User: The target is a DUF739 family protein from Erysipelotrichaceae, possibly just one domain of it.

Target sequence: MTDTLKFKALIVEKQSSQLKLAKMLGMSLQTLSLKIHNKREFKVGEIAKIQEIYGISNERRDEIFFAKNVQK

Starting nanobody, numbered sequentially along the chain: QVQLQESGGGLVQAGGSLRLSCAASGNTFGIDFMGWYRQAPGKEREFVAGIDSRGTEYADSVKGRFTISRDNAKNTVYLQMNSLKPEDTAVYYCAAQADDEEYPYWGQGTQVTVSS

Predicted structure:
């Protein structure tokens, strides 16, 4: 489950956008928006690609893409 | 085209408070996310606080001390900074992201200096 606001904040931090990221992932902006807002799940390969693109640690990847509502 | 103007920075003693403002002007249609970032000398720009229509988010280092808020009628976002520490010293930048833009908008920054 994706933490939507943490993801938006990361994209801005990396001087990027949902539009630019969608192009890099080979998906439409609409599709990316659905995934960011938890209307569709990110595939494992997509998460790995985003981590590579933005150079984020495994810990930050987990905080963003594996937010654990059950543990709260 | 969007212009962001920060204000409210300055020099303050540790334990003190400051309130930053960021006013957005121009074609603000489509802006969803707004946030505050900071950059200390020799360090990368880091996230501080963000807000969109769904809620707020904070960096762990500022949780409980800083509060972000937004006045949609004025297209202005605020950062209330309490219990300031010397490690909060940085240039604070406002950022805004429109969904259909390739790059975010940034302000020019406002200096916050916290003396011990």
């Amino acid at each position: 489950m994706t933490d939507t606001l943490k993801f938006k904040a990361l994209i801005v931090e990396k001087q990027s956008s949902q539009l630019k990221l969608a192009k890099m992932l080979g998906m439409s902006l609409q599709t990316l928006s659905l995934k960011i807002h938890n209307k569709r799940e990110f595939k494992v390969g997509e998460i790995a690609k985003i981590q590579e693109i933005y150079g984020i640690s495994n810990e930050r990847r987990d905080e963003i893409f594996f937010a654990k509502n059950v543990q709260k | 085209q969007v212009q962001l103007q920060e204000s409210g920075g300055g020099l303050v003693q540790a334990g003190g408070s400051l309130r930053l403002s960021c006013a957005a002007s121009g074609n603000t249609f489509g802006i969803d996310f707004m946030g505050w970032y900071r950059q200390a000398p020799g360090k990368e720009r880091e996230f501080v606080a963000g807000i969109d229509s769904r809620g707020t988010e904070y960096a762990d280092s500022v949780k409980g001390r800083f509060t972000i808020s937004r006045d949609n009628a004025k297209n202005t976002v605020y950062l209330q900074m309490n219990s300031l520490k010397p490690e909060d010293t940085a240039v604070y930048y406002c950022a805004a992201q429109a969904d259909d833009e390739e790059y975010p908008y940034w302000g020019q920054g406002t200096q916050v200096t916290v003396s011990s």

None of these binders has been made or tested, so all structures and binding effects are predictions.

The first variant changes the binder's Gly50 to His and Asp99 to Ser. Gly50, in CDR2, grazes target Leu5, and Asp99, in CDR3, grazes target Gln18, Leu19 and Leu29. What happens?

Reply: It comes out far behind the start in the prediction, with no reliable placement on the target. Histidine may not fit where glycine sits, though the edits are not tested separately.

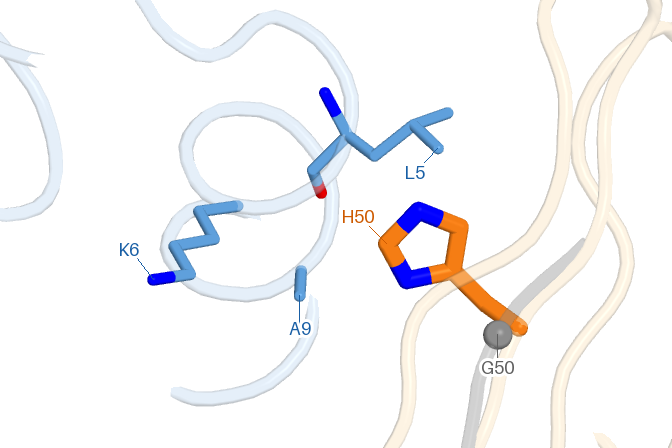
Gly50 to His near target Leu5, Lys6 and Ala9, with the old side chain gray, the new one orange and the target blue. Throughout, dashed lines are the polar contacts of just the one model drawn; the text follows the consensus of the predictions, so the two can differ.

User: What about Gln97 to His, Asp99 to Met and Pro104 to His, all in CDR3? Gln97 rests against target Val12 and Ser17, Pro104 against Val12 and Gln15, and Asp99 has only its glancing contacts.

Reply: These are predicted to be very damaging, and the binding mode becomes uncertain. Two polar rings may be poor neighbors for the target's nonpolar Val12.

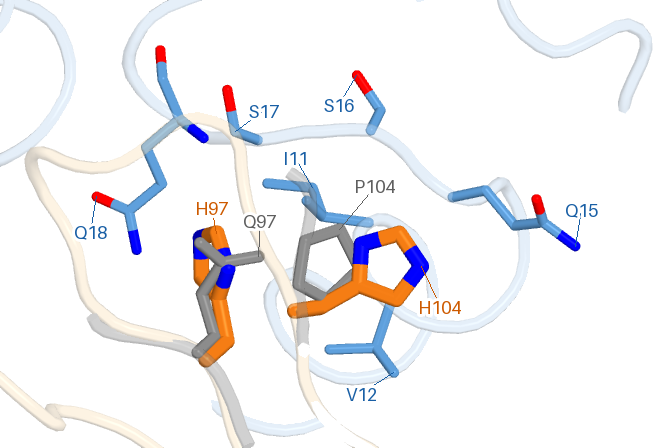
Gln97 to His and Pro104 to His near target Val12, Gln15 and Ser17.

User: And Asp52 to Trp with Asp100 to Phe? Asp52, in CDR2, touches target Leu5 and forms a salt bridge with Lys8, while Asp100, in CDR3, skims target Leu19.

Reply: The pair is computed to be strongly unfavorable, and no dependable complex emerges. A likely cause is that bulky, neutral tryptophan cannot balance the charge on target Lys8.

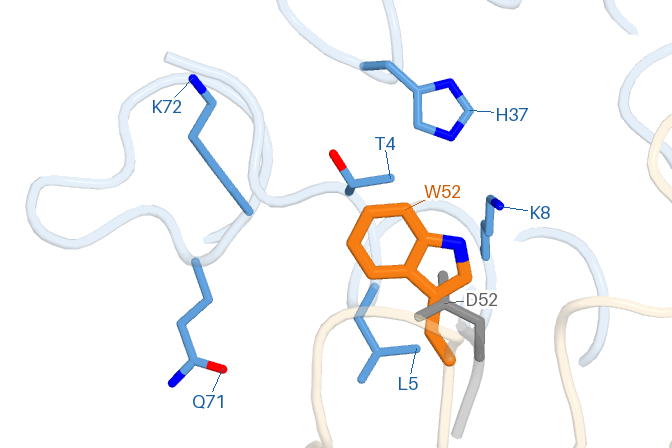
Asp52 to Trp near target Leu5 and Lys8.

User: How do Glu101 to Asp and Pro104 to Ala fare? Glu101, in CDR3, hydrogen-bonds through its backbone to target Ser17, and Pro104 lies against target Val12 and Gln15.

Reply: They come out behind in the prediction. Asp101 only brushes target Ser17, and Ala104 keeps Val12 but loses Gln15. Binder Gln97 trades its Ser17 contact for a hydrogen bond to the Ser16 backbone. Without the rigid proline, the loop may sit differently.

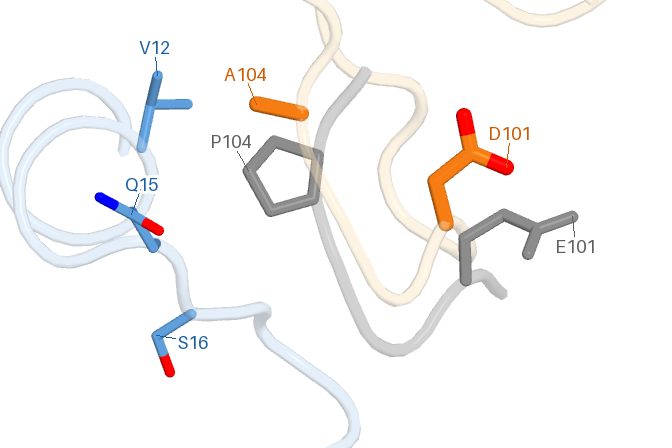
Pro104 to Ala and Glu101 to Asp near target Val12, Gln15 and Ser16.

User: Next are Asp32 to Thr, Phe33 to Asp and Asp52 to Ser. In CDR1, Asp32 pairs with target Lys8, and Phe33 covers target Leu5, Lys8, Ala9 and Val12. Asp52 also pairs with Lys8.

Reply: This variant is predicted to be severely damaging and cannot be placed with confidence. It removes both original partners of Lys8 and puts a charge against a largely nonpolar helix face, and either could be responsible.

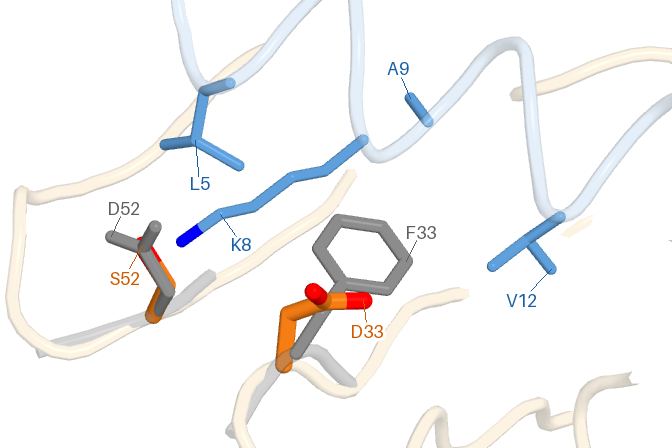
Phe33 to Asp and Asp52 to Ser, overlaid on the earlier pose, near target Leu5, Lys8, Ala9 and Val12.

User: What about Glu57 to Ile with Asp100 to Tyr? Glu57, in CDR2, touches target Leu5 and Lys6 and lies near the like-charged Asp3. Asp100 skims target Leu19.

Reply: This comes out ahead in the prediction and becomes the running best. Ile57 keeps both contacts without a negative charge beside target Asp3, and Tyr100 settles against target Leu29. Less repulsion and more nonpolar contact could each contribute.

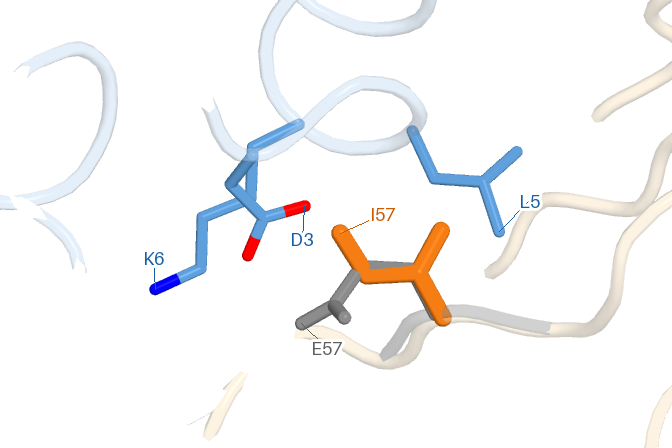
Glu57 to Ile near target Asp3, Leu5 and Lys6.

User: On that design, what do Gly30 to Arg, Gln97 to Leu and Asp99 to Leu do? Gly30, in CDR1, has no lasting target contact, Gln97 meets target Val12 and Ser17, and Asp99 now grazes Leu29.

Reply: They are computed to be favorable, and all three carry into the running best. Leu97 adds target Lys8 and Ile11 to its contacts, plausibly because leucine suits that nonpolar stretch of helix. Arg30 stays unengaged, and Leu99 only brushes target Gln18. Binder Asp32 nestles against Lys8 and gains a hydrogen bond to Gln18, Trp106 gains one to Gln15, and Glu102 loses contact with Leu19.

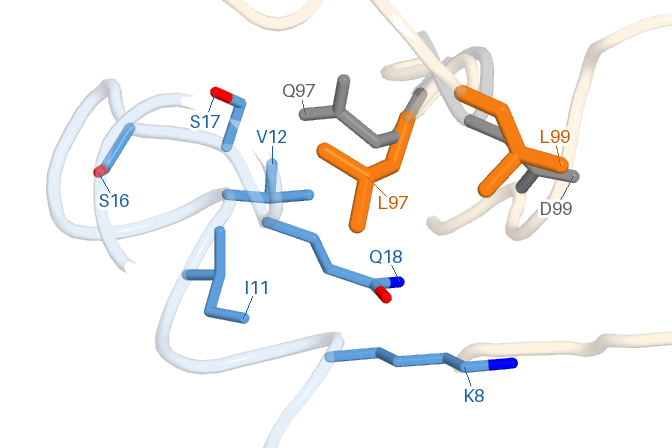
Gln97 to Leu and Asp99 to Leu near target Lys8, Ile11, Val12 and Gln18.

User: How about Asp32 to Phe, Tyr100 to Lys and Glu101 to Asp? Asp32 bonds with target Lys8 and Gln18, Tyr100 lies on Leu29, and the Glu101 backbone bonds to Ser17.

Reply: The prediction puts this behind the running best. Phe32 touches both target residues but forms neither bond, and Lys100 only skims Leu19 and Leu29. Asp101 keeps the backbone bond, while binder Leu97 loses Ser17. The changes at 32 and 100 seem the likelier costs.

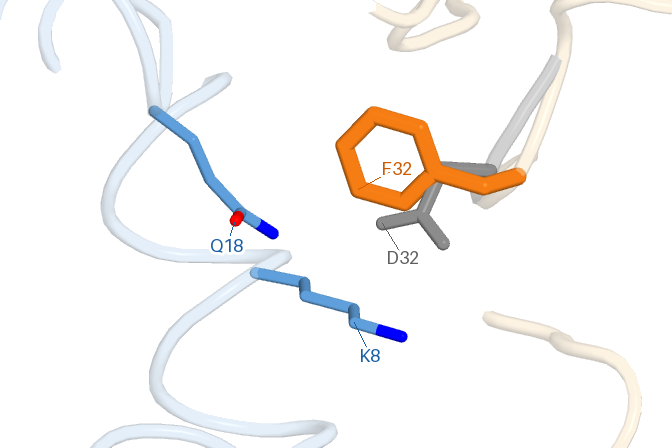
Asp32 to Phe near target Lys8 and Gln18.

User: And Asp32 to Gly, Phe33 to Ser and Asp52 to Ser? The aspartates pair with target Lys8, and Phe33 spans target Leu5, Lys8, Ala9 and Val12.

Reply: These are computed to be highly unfavorable, leaving the binder's position unresolved. Such small, neutral residues presumably replace neither the salt bridges nor the ring's broad contact.

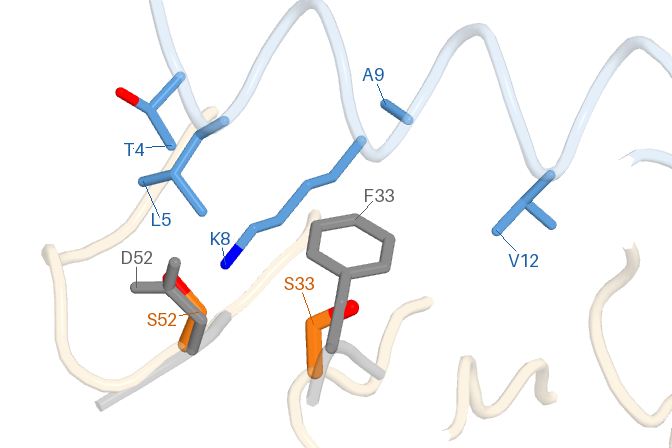
Phe33 to Ser and Asp52 to Ser, overlaid on the earlier pose, near target Leu5, Lys8, Ala9 and Val12.

User: What about just Asp32 to Gly and Asp52 to Gln? Besides pairing with target Lys8, Asp32 bonds to Gln18 and Asp52 touches Leu5.

Reply: The variant falls far behind in the prediction, again without a trustworthy complex. Since Phe33 is intact, the aspartates appear to matter in their own right, probably by balancing target Lys8.

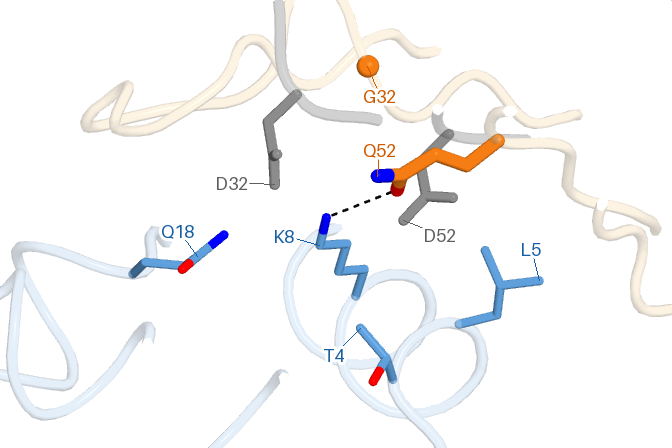
Asp52 to Gln and Asp32 to Gly near target Leu5, Lys8 and Gln18.

User: Consider Met34 to Val in CDR1 and Ala98 to Val in CDR3. Neither original residue touches the target consistently.

Reply: The pair is predicted to be advantageous and joins the running best. Neither valine makes steady target contact, but binder Tyr103 gains target Lys20 while Leu97 loses Ser17. The contacts do not clearly explain the gain, which may reflect loop shape.

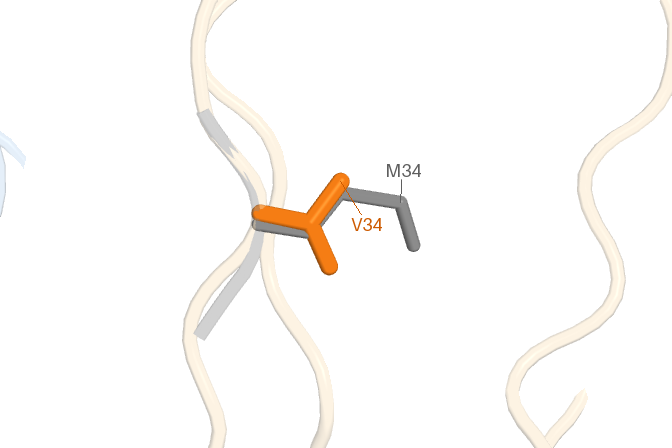
Met34 to Val, with no target residue close enough to draw.

User: What of Leu97 to Tyr, Glu102 to His and Tyr103 to Glu, in CDR3? Leu97 contacts target Lys8, Ile11 and Val12. Glu102 has a backbone bond to target Ser17 and a salt bridge with Lys23, and Tyr103 leans on Lys20.

Reply: Together they are predicted to be very damaging. Tyr97 shifts to target Ser17 and Gln18, bonding to the Gln18 backbone. His102 keeps its backbone bond and touches Leu19 but loses Lys23, while Glu103 pairs with Lys20. Binder Asp32 loses its Gln18 bond, and Arg54 and Pro104 lose target His37 and Ser16 respectively. The new bonds apparently cannot offset the wider disturbance.

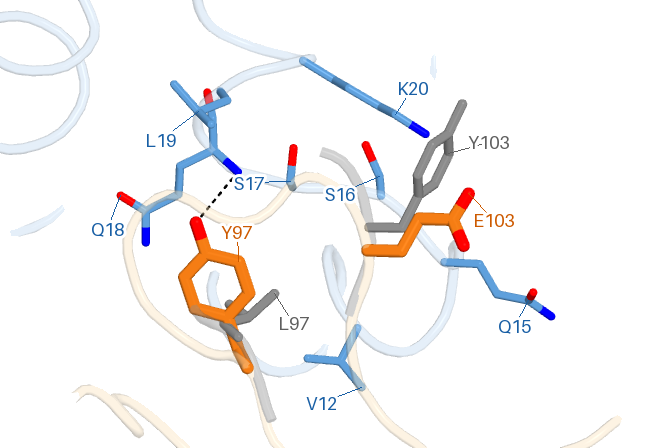
Leu97 to Tyr and Tyr103 to Glu near target Val12, Ser17, Gln18 and Lys20.

User: And Ala95 to Ile with Leu97 to Gln? Ala95, at the base of CDR3, grazes target Val12, and Leu97 meets Lys8, Ile11 and Val12.

Reply: This comes out far behind in the prediction. Ile95 presses on target Val12, and Gln97 contacts only Ser17. Binder Trp106 loses Val12 and its Gln15 bond, and Tyr103 loses Lys20. Earlier designs accommodate Gln97, so crowding by Ile95 may contribute.

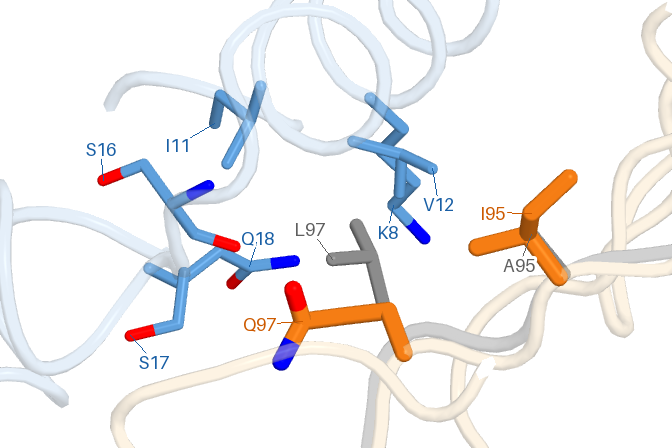
Leu97 to Gln and Ala95 to Ile near target Lys8, Ile11, Val12 and Ser17.

User: How do Ile51 to Pro and Ile57 to Pro fare in CDR2? Ile51 skims target Leu5, and Ile57 rests on Leu5 and Lys6.

Reply: They are computed to be strongly unfavorable, with no convincing docked structure. Proline restricts the backbone and lacks an amide hydrogen, so two may distort the hairpin carrying binder Asp52.

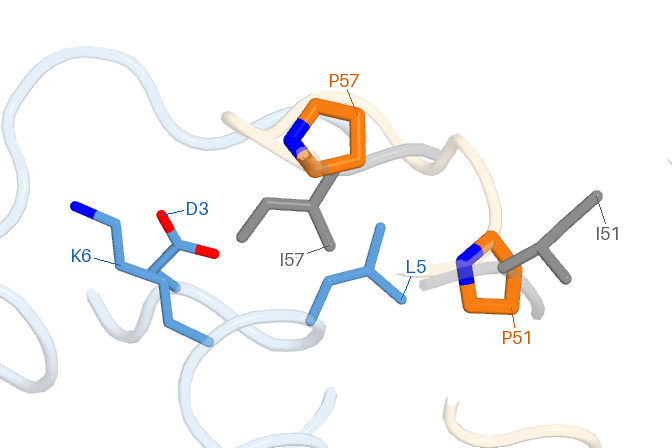
Ile57 to Pro and Ile51 to Pro, overlaid on the earlier pose, near target Asp3, Leu5 and Lys6.

User: What about Ile57 to Glu, Leu97 to Gly and Tyr103 to Phe? Ile57 touches target Leu5 and Lys6, Leu97 touches Lys8, Ile11 and Val12, and Tyr103 touches Lys20.

Reply: These are predicted to be tolerated, coming out about level, and the running best stays. Glu57 keeps its contacts but again sits near target Asp3. Gly97 merely grazes Val12, and Phe103 brushes Gln15, Ser16, Ser17 and Lys20. The contacts do not explain the tie, which suggests that neither Ile57 nor Leu97 is essential.

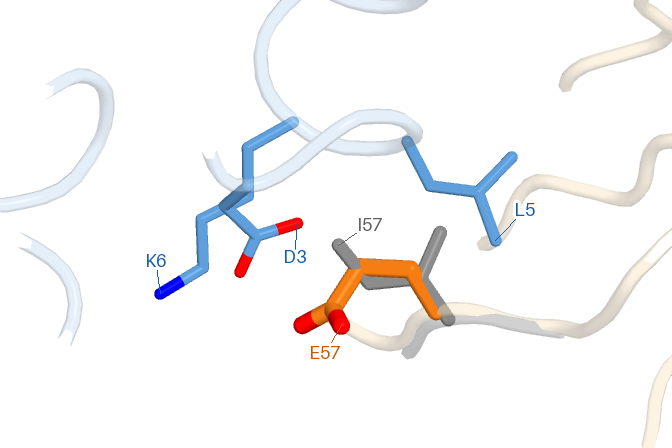
Ile57 to Glu near target Asp3, Leu5 and Lys6.

User: And Phe33 to Ser, Thr56 to Ile and Tyr100 to Leu? Phe33 covers target Leu5, Lys8, Ala9 and Val12, Thr56 in CDR2 grazes Leu5 and Gln71, and Tyr100 lies on Leu29.

Reply: The prediction places this far behind. Ser33 only skims target Lys8, Ile56 skims Leu5, and Leu100 skims Leu19 and Leu29. Binder Tyr37 loses its bond to the Ala9 backbone, Tyr103 loses Lys20, and Trp106 no longer rests against Gln15. With both aspartates retained, the missing Phe33 ring is the leading suspect.

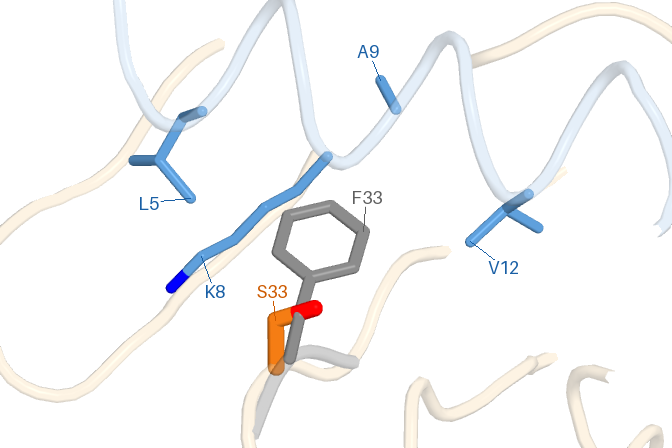
Phe33 to Ser near target Leu5, Lys8, Ala9 and Val12.

User: What do Asp52 to Leu, Arg54 to Tyr and Pro104 to Arg do? Asp52 meets target Leu5 and Lys8, Arg54 in CDR2 touches His37, and Pro104 touches Val12, Gln15 and Ser16.

Reply: They are predicted to be severely damaging, and the binding mode is unclear. Losing a salt bridge to target Lys8 and placing a long, charged side chain beside Val12 are both plausible causes.

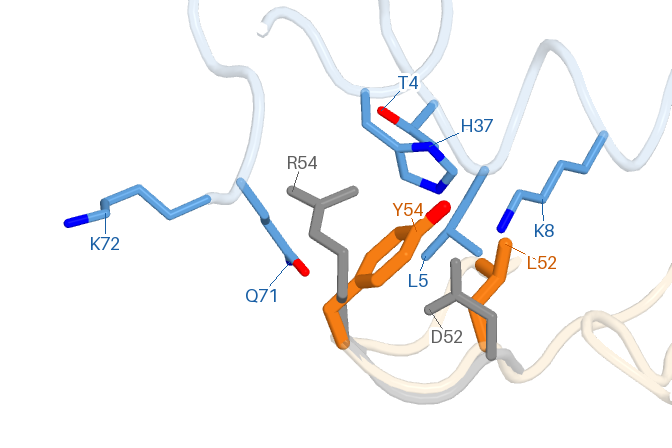
Arg54 to Tyr and Asp52 to Leu, overlaid on the earlier pose, near target Leu5, Lys8 and His37.

User: Which design is best overall, and what does this target want?

Reply: The best carries Gly30 to Arg, Met34 to Val, Glu57 to Ile, Gln97 to Leu, Ala98 to Val, Asp99 to Leu and Asp100 to Tyr. It comes out far ahead of the start in the prediction, with a confidently modelled interface.

Final sequence: QVQLQESGGGLVQAGGSLRLSCAASGNTFRIDFVGWYRQAPGKEREFVAGIDSRGTIYADSVKGRFTISRDNAKNTVYLQMNSLKPEDTAVYYCAALVLYEEYPYWGQGTQVTVSS

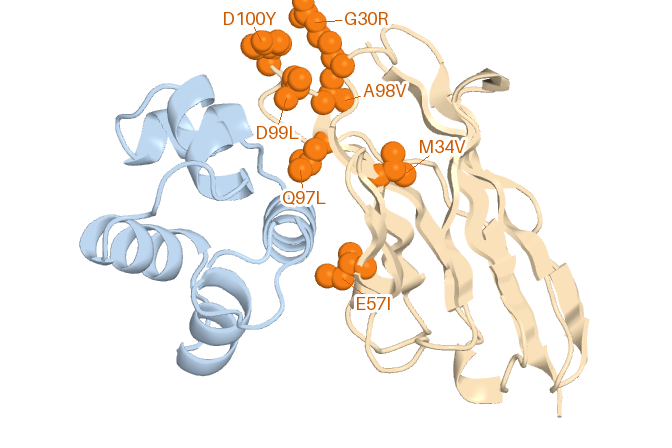
The final complex, with the target pale blue, the binder pale orange and side chains that differ from the start as orange spheres.

The predictions favor aspartates at binder positions 32 and 52 to pair with target Lys8, and an aromatic ring at 33 across target Leu5, Ala9 and Val12. The binder's framework residues Tyr37, Phe47 and Trp106, along with Pro104, extend the contact over Ala9, Val12 and Gln15. In CDR3, the favored design has Tyr100 on target Leu29, backbone bonds from 101 and 102 to Ser17, and Glu102 paired with Lys23. Nonpolar residues at 57 and 97 fit well but appear replaceable, and valines at 34 and 98 seem to help indirectly.

The predictions argue against removing the aspartates, shrinking Phe33, replacing Pro104, adding bulk at 50 or 95, putting a ring at 97, or introducing prolines into CDR2. Every variant combines edits, so each single-position preference remains an inference.